The target is an aminoacyl-tRNA synthetase class I anticodon-binding domain-containing protein from Burkholderiaceae, possibly just one domain of it.

Target sequence: MTTMKITTADHEAAFVQSALDSLHRDHKLAEAIALTFGKCESAADVIDLIFPLITKKRRVDYVLMYSIVSNPRTLLQFLRAADSRLSQAVAWAPASVDASLRAAAAAADLGWDRAQRVLKCCVLFSDSPLEIVASIAFLGRHETASRLRSAAHNVELSHLVN

Starting minibinder: SQEELKKILKAIKEGSEKYPNDPEKFHEYVKKKVEEISKDGKISAKKVLAIASLLYAVYNGLDPDEVLEELKELLKKS

The predicted pose of the binder on its target:
């Protein structure tokens, strides 16, 4: 039945939300599932996309991150600005997160496309197909700050040693 | 299927027990097992909901067997 098989993002989201409302479960899980819509081809893909949203921080792919922005001073400036602006965000919602992160990218003279990929490395631990602003909104202030600060610390240590 | 979901839940529980402090190994273990259990070339919204719910339950210390039974009931309705 078409109501059981979601073929568009809107239908999939409505089905998942209705199912989770029936279960009286945490709406945060519904948000996580919605982030994966249209991005999964297999059960293994579900695992890949959901894990970084629910597990503790993991090792950042610094090889990938430096391939996006080779200058560690630019990376550190961006990550520090991102942490600072997100800490000051009035509401933890996609629009506020988006505005804060775009401002941080501008402050570091970093193009938004590159900024998003750097954030994926730090926060999703890969070049994930998930939308980064929505993923950060899902993770919340504390977890996002933890992941950004860990990445910034490691970039700083590498810079000081070199 | 219900048997597939049971196998997936078992794999998630096993991964969490084997690698309680190593999220990368936990992730890799579960991914490998799920690939073996589910060989479908395409995934449905129902399967996404089920897998994500079971993973979330195990990781957050909820009762995943209770979640599995609720999922079975919910997925029958449509």
């Amino acid at each position: 039945m078409t109501t059981m098989k979601i073929t568009t993002a809107d239908h999939e989201a409505a089905f998942v939300q209705s199912a989770l409302d029936s279960l009286h479960r945490d709406h945060k899980l519904a948000e996580a599932i919605a982030l994966t819509f249209g991005k999964c081809e297999s059960a293994a893909d579900v695992i890949d996309l959901i894990f970084p949203l629910i597990t503790k921080k993991r090792r950042v792919d610094y090889v990938l991150m430096y391939s996006i922005v080779s200058n560690p001073r630019t990376l550190l400036q961006f990550l520090r600005a991102a942490d600072s602006r997100l800490s000051q965000a009035v509401a933890w919602a996609p629009a506020s997160v988006d505005a804060s992160l775009r401002a941080a990218a501008a402050a570091a003279d970093l193009g938004w496309d590159r900024a998003q990929r750097v954030l994926k490395c730090c926060v999703l631990f890969s070049d994930s197909p998930l939308e980064i602003v929505a993923s950060i909104a899902f993770l919340g202030r504390h977890e996002t700050a933890s992941r950004l600060r860990s990445a910034a610390h490691n970039v700083e240590l590498s810079h000081l040693v070199n | 299927s219900q048997e597939e979901l049971k196998k997936i839940l078992k794999a998630i529980k096993e991964g969490s027990e084997k690698y309680p402090n190593d999220p990368e190994k936990f992730h890799e273990y579960v991914k490998k097992k799920v690939e073996e259990i589910s060989k479908d070339g395409k995934i449905s919204a129902k399967k996404v909901l089920a897998i994500a719910s079971l993973l979330y339950a195990v990781y957050n210390g909820l009762d995943p067997d209770e979640v599995l039974e609720e999922l079975k009931e919910l997925l029958k309705k449509s």

All structures and effects on binding described here come from computer prediction, not laboratory measurement.

Problem: What happens when the binder takes Pro23Tyr, Lys46Leu, Leu49Ser and Ser53Ile together?

Solution: Computed binding goes down, so the starting design remains the parent. In helix 2, Tyr23 rests on target Lys56 instead of Arg58. In helix 3, Leu46 adds target Glu12 to its Phe15 contact, Ile53 only grazes the target, and Ser49 trades target Leu20 for Val16. Putting a small polar serine against that hydrophobic surface is one plausible cost.

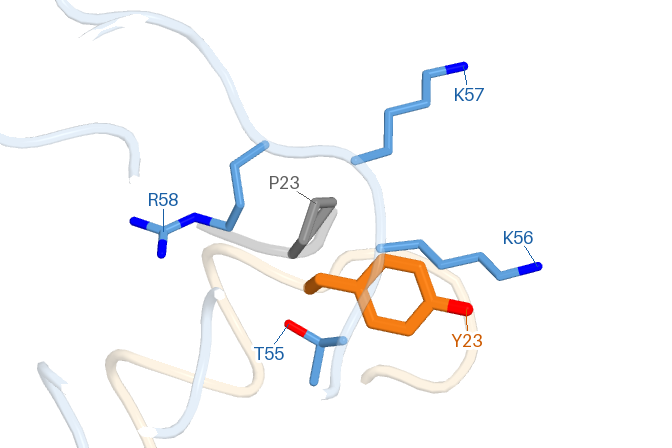
Pro23Tyr near target Lys56 and Arg58, with the old side chain gray, the new one orange and target residues blue. Dashes in these pictures mark polar contacts in a single prediction; the text follows the consensus of the predictions, so the two can differ.

Problem: How does the parent respond to Glu24Ile and Ile43Leu?

Solution: It is predicted to bind far worse. Binder Glu24 forms a salt bridge with target Arg59 and a hydrogen bond to its backbone, and isoleucine can make neither. In the binder's loop, Leu43 keeps most of the old contacts but loses target Ala43. Either edit could contribute.

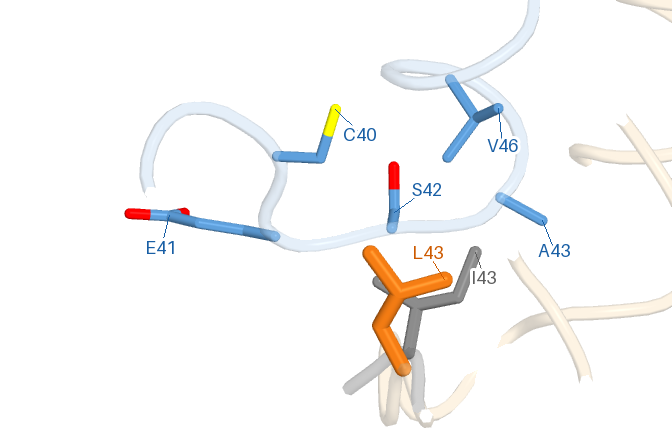
Ile43Leu beside target Cys40, Glu41, Ser42, Ala43 and Val46.

Problem: What do two asparagines, His27Asn and Asp40Asn, do?

Solution: Computed binding drops sharply. Binder His27, in helix 2, hydrogen-bonds to target Asp48 and Arg58 while lying against Phe51. The shorter asparagine keeps only the Phe51 contact. Binder position 40 has no steady partner either way, making the lost hydrogen bonds the likelier cause.

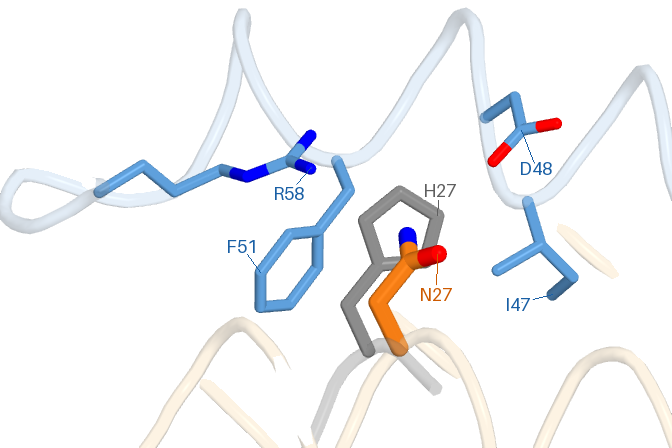
His27Asn among target Asp48, Phe51 and Arg58.

Problem: What follows from Lys42Asp with Ile51Thr?

Solution: The variant is predicted to bind much worse, and has no reliable placement on the target. In the parent, Ile51 of helix 3 meets target Ala43, Val46 and Ile47, a nonpolar patch that probably suits threonine poorly. Binder Lys42 brushes target Glu41, so reversing its charge could also bring repulsion.

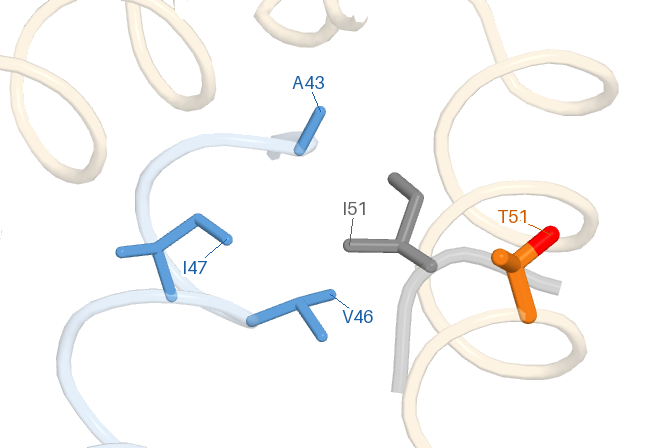
Ile51Thr, laid onto the parent's pose, near target Ala43, Val46 and Ile47.

Problem: What if a leucine and a phenylalanine swap places, through Phe26Leu and Leu49Phe?

Solution: Computed binding falls steeply. Binder Phe49 reaches beyond target Leu20 to Ala19, Leu23 and Ile33, but Leu26 loses the old ring's contact with target Phe51. The salt bridge from binder Glu24 to target Arg59 disappears too. Touching more residues in one place does not guarantee a better fit overall.

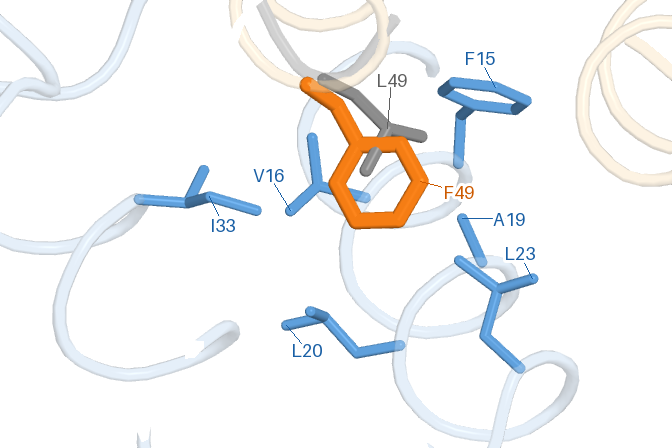
Leu49Phe among target Ala19, Leu20, Leu23 and Ile33.

Problem: Where do Leu55Val and Leu74Tyr leave the design?

Solution: Computed binding stays about level, and the parent is retained. Val55, in helix 3, keeps target Phe51 and Ile54 but no longer reaches Ile50. Tyr74, in helix 4, keeps target Ala19 and exchanges Leu23 for Phe15. Both sites may tolerate other hydrophobic shapes, or the effects may cancel.

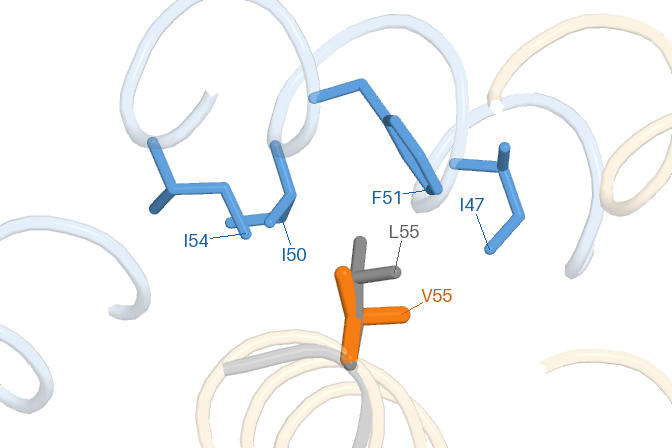
Leu55Val facing target Ile50, Phe51 and Ile54.

Problem: What comes of His27Glu, Val48Leu, Leu55Tyr and Glu70Phe?

Solution: Computed binding goes down heavily, and the binding geometry becomes uncertain. Judging from the parent, Glu27 would put a negative charge near target Asp48, and Phe70 would give up a salt bridge to target Arg25. Leu48 and Tyr55 add bulk where the binder already meets target Val46 and Phe51. These risks cannot be separated.

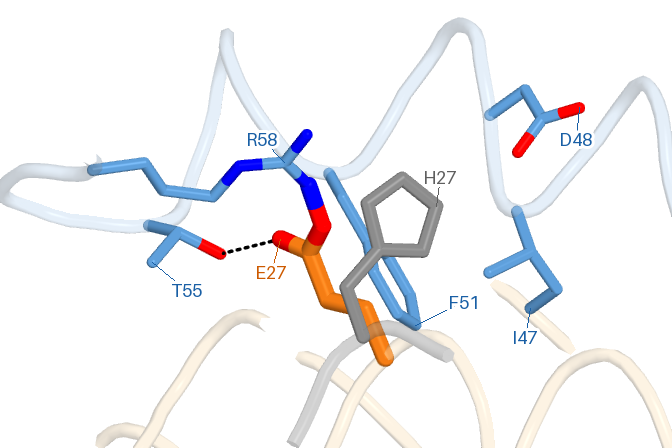
His27Glu near target Asp48, Phe51 and Arg58.

Problem: What is the effect of Glu24Ile paired with Ser78Asn?

Solution: This variant is predicted to bind worse. Ile24 still touches target Arg59, without the salt bridge or hydrogen bond. The binder's terminal Ser78 only skims target Phe15, so position 24 is the likelier cause. The earlier pairing of Glu24Ile with Ile43Leu falls further, suggesting that Leu43 has a cost of its own.

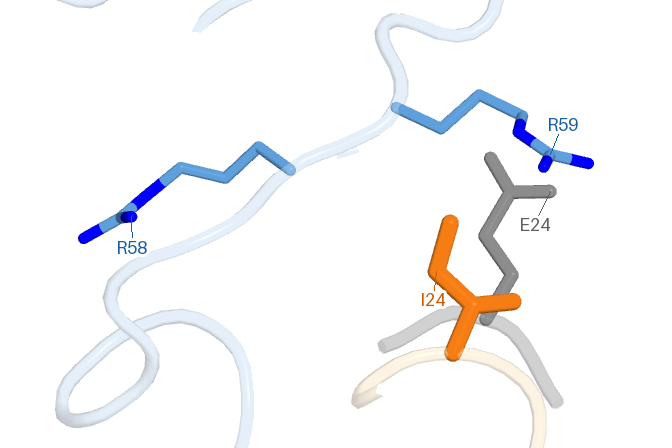
Glu24Ile beside target Arg58 and Arg59.

Problem: How does the binder fare with Glu24Leu and Leu55Asp?

Solution: Far worse, according to the prediction, which finds no dependable pose. Leucine removes the charge facing target Arg59. Aspartate would meanwhile place a charge against target Ile50, Phe51 and Ile54, where shedding its surrounding water is likely to be expensive.

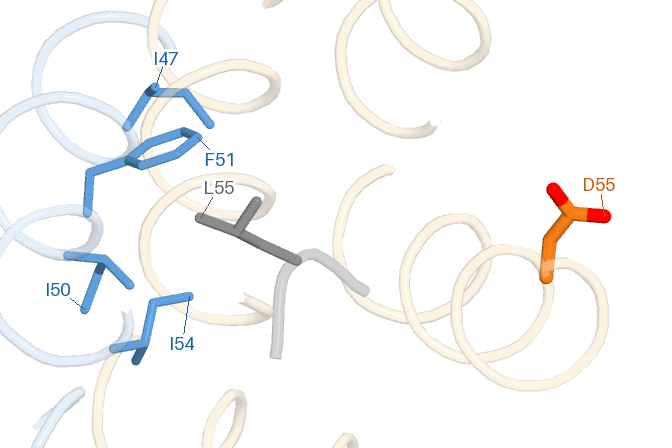
Leu55Asp, laid onto the parent's pose, against target Ile50, Phe51 and Ile54.

Problem: What happens when two glutamates turn neutral, with Glu24Gln and Glu70Tyr?

Solution: Computed binding goes down a long way, and the binder shifts on the target. Gln24 only brushes target Arg58, while Tyr70 keeps no steady contact. The salt bridges to target Arg59 and Arg25 both vanish. Glutamine is close to glutamate in shape, so charge may be what counts, though the other edit clouds the comparison.

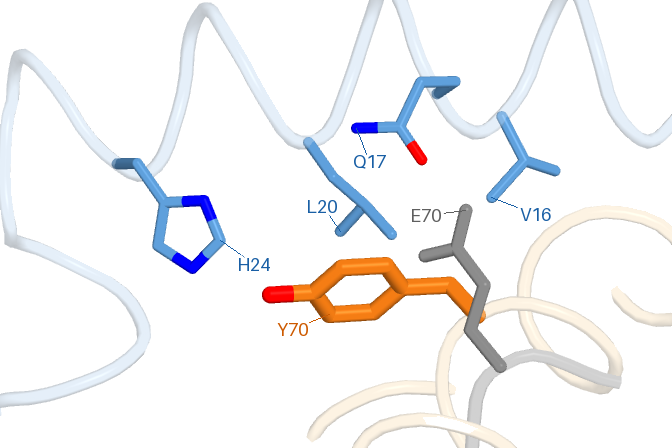
Glu70Tyr, with the parent laid onto the new pose, near target Val16, Gln17, Leu20 and His24.

Problem: What do His27Lys and Leu75Phe bring?

Solution: The design is predicted to bind worse. Lys27 forms a salt bridge with target Asp48, but also sits close to the like charge of Arg58. Histidine, which can be neutral and hydrogen-bond to both, seems better suited to this spot. Binder Phe75 makes only glancing contact with target Phe15.

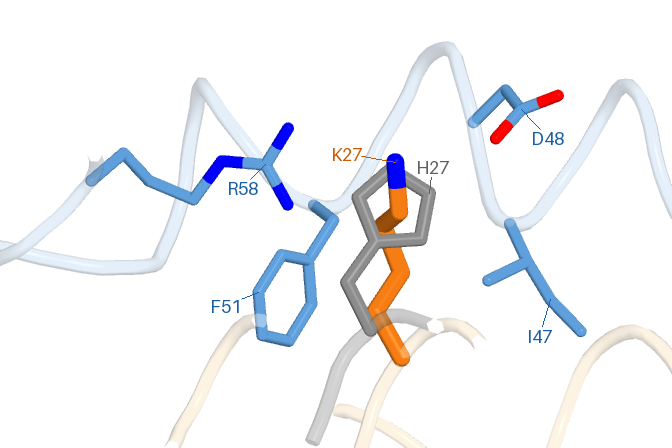
His27Lys among target Asp48, Phe51 and Arg58.

Problem: What changes with Val34Ile and Pro64Ala?

Solution: Computed binding goes up, and this variant becomes the parent. With one more carbon, Ile34 in helix 2 adds target Ala44 to its contacts with Ala43 and Ile47. Binder Glu24 also gains a salt bridge to target Arg58. Position 64, in helix 4, has no steady target contact, so any effect there is probably indirect. Neither edit can be credited alone.

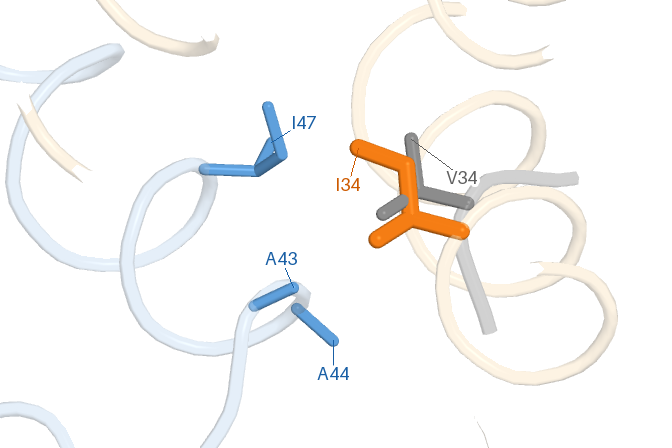
Val34Ile beside target Ala43, Ala44 and Ile47.

Problem: How do Ala45Ile and Leu62Glu affect this parent?

Solution: The result is predicted to bind better, and both edits carry forward. In helix 3, Ala45 touches only target Glu12, whereas isoleucine also reaches Phe15, Val16 and Phe37, apparently covering spare hydrophobic surface. In a binder loop, Glu62 forms a salt bridge with target Arg25 where leucine has no steady partner. Both are plausible contributors.

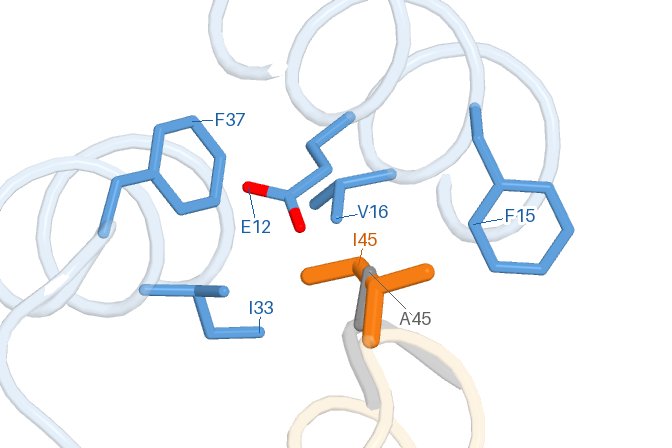
Ala45Ile among target Glu12, Phe15, Val16 and Phe37.

Problem: What results from Ile43Leu, Ile51Leu, Tyr56Ser and Leu75Met?

Solution: Computed binding declines sharply. Ser56, in helix 3, keeps target Leu29 but loses the tyrosine's reach to Ile54. Leu43 exchanges target Glu41 for Val46, Leu51 adds target Ile47, and Met75 has no steady partner. The missing ring is a reasonable suspect, though Ile43Leu now features in two large drops.

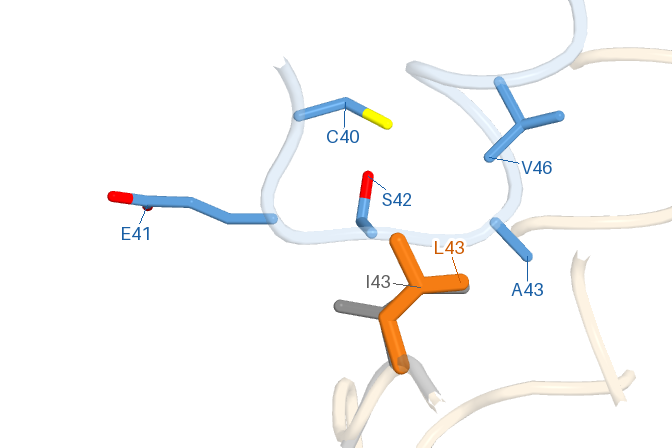
Ile43Leu beside target Cys40, Glu41, Ala43 and Val46.

Problem: What about the conservative edits Ile12Leu, Ile34Val, Ser53Thr and Leu55Ile?

Solution: Computed binding goes up, making this the new parent. Leu12 brings helix 1 into contact with target Phe51, and Thr53 settles against target Leu29, which serine only grazes. Ile55 keeps target Ile47, Ile50 and Phe51 but releases Ile54. Better hydrophobic fit may explain the gain. Restoring Val34 gives up target Ala44, and binder Glu24 loses contacts with target Arg59, so these appear dispensable here.

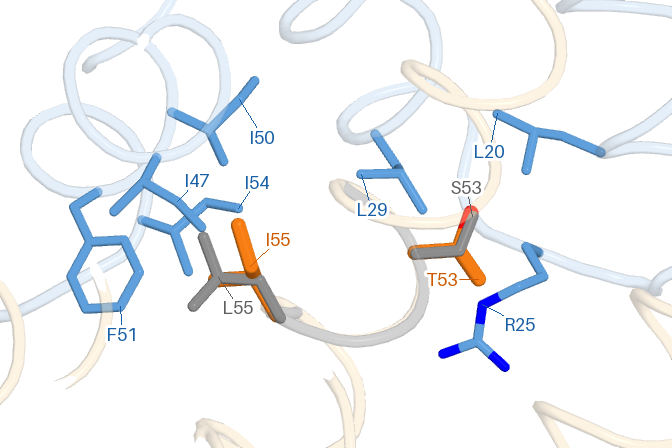
Leu55Ile and Ser53Thr with target Leu29, Ile47, Ile50, Phe51 and Ile54.

Problem: What do the larger aromatics of Glu24Tyr and Tyr59Trp do?

Solution: They are predicted to make binding much worse. Tyr59, in helix 3, lies on target Ile54 and Thr55 and hydrogen-bonds to the backbone of Lys56. Tryptophan lacks its hydroxyl, loses that bond, and meets target Phe51 and Lys57 instead. Tyr24 moves from target Arg58 to Arg59 and removes a negative charge beside this basic loop.

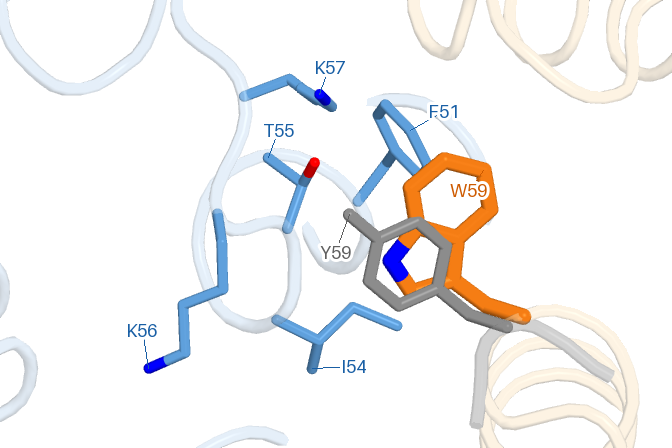
Tyr59Trp near target Phe51, Ile54, Thr55, Lys56 and Lys57.

Problem: How does the parent take Ile45Leu and Tyr59Glu?

Solution: Computed binding suffers a large fall. Leu45 keeps target Val16 and Phe37 but loses Glu12 and Phe15. Glu59 touches only target Thr55. Both replacements for Tyr59 lose its backbone hydrogen bond and its contact with target Ile54, suggesting that these matter, although neither is tested alone.

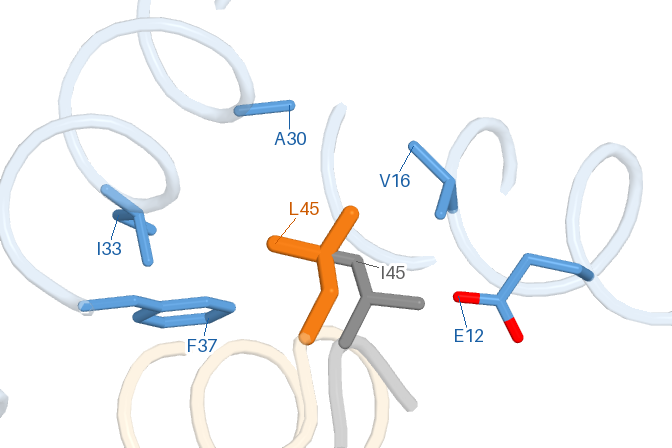
Ile45Leu, with the parent laid onto the new pose, near target Glu12, Val16 and Phe37.

Problem: What happens with two leucines in helix 2, Pro23Leu and Phe26Leu?

Solution: The variant is predicted to bind far worse, with no trustworthy pose. In the parent, Pro23 touches target Lys56 and may help start the helix, while Phe26 meets target Phe51. Phe26Leu now appears in two large drops, consistent with a preference for a ring there.

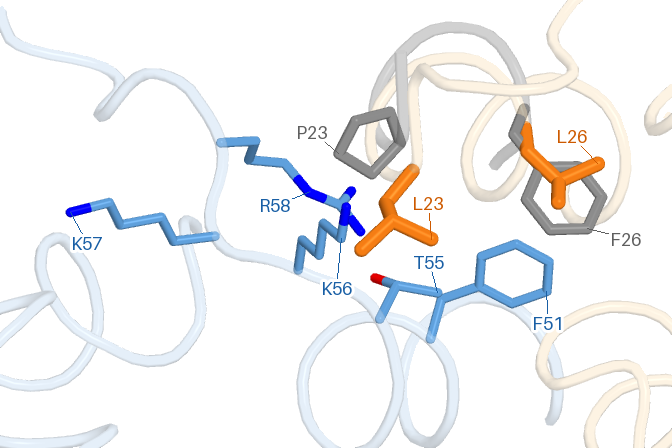
Pro23Leu and Phe26Leu, laid onto the parent's pose, near target Phe51 and Lys56.

Problem: What is the effect of two alanines, Gly41Ala and Leu75Ala?

Solution: Computed binding goes down steeply, and the binder's placement is again uncertain. The contacts do not explain this, since binder Gly41 and Leu75 only skim target Glu41 and Phe15, respectively. Glycine may allow a turn that alanine strains, or Leu75 may support the binder's own fold.

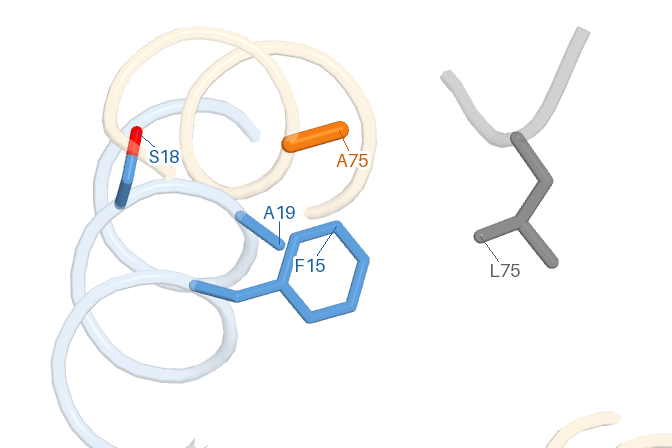
Leu75Ala, laid onto the parent's pose, near target Phe15, Ser18 and Ala19.

The best design is the parent that emerges from step 15. It differs from the start by Ile12Leu, Ala45Ile, Ser53Thr, Leu55Ile, Leu62Glu and Pro64Ala, and is predicted to bind far better, with a confidently modelled interface.

Final sequence: SQEELKKILKALKEGSEKYPNDPEKFHEYVKKKVEEISKDGKISIKKVLAIATLIYAVYNGEDADEVLEELKELLKKS

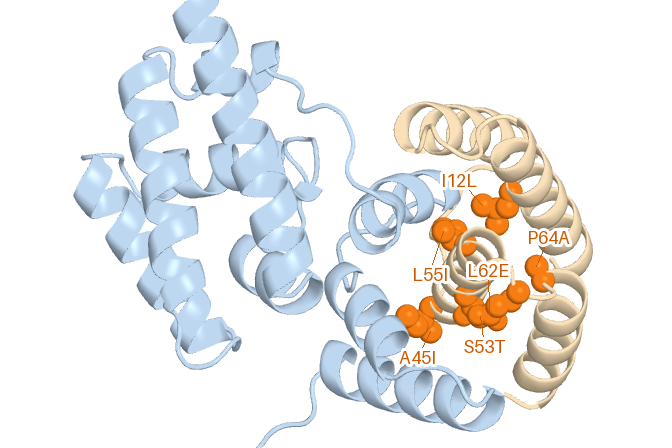
The final complex, with the target pale blue, the binder pale orange and side chains that differ from the start as orange spheres.

What does this target want from a binder? Edits always come in groups here, so preferences at single positions are inferences. The predictions favor closely fitted hydrophobic side chains across its helices. Binder Leu12, Phe26, Val30 and Ile55 gather around target Phe51, while Val34 and Ile51 cover target Ala43. Binder Ile45 and Leu49 span target Phe15, Val16, Leu20 and Phe37, and Thr53 and Tyr56 meet target Leu29. Isoleucine looks preferable to leucine at binder position 43.

Around that core, the predictions favor specific polar partners: binder His27 between target Asp48 and Arg58, Lys31 against target Asp48, Glu24 near target Arg58, and Glu62 paired with target Arg25. Binder Tyr59 supplies both a ring for target Ile54 and a hydrogen bond to the backbone of Lys56.

They disfavor small polar or charged side chains at binder positions 49, 51 and 55, either charge at 27, loss of the acid at 24, and replacement of the rings at 26, 56 and 59. Binder Gly41 and Leu75 also deserve caution, even though they hardly touch the target.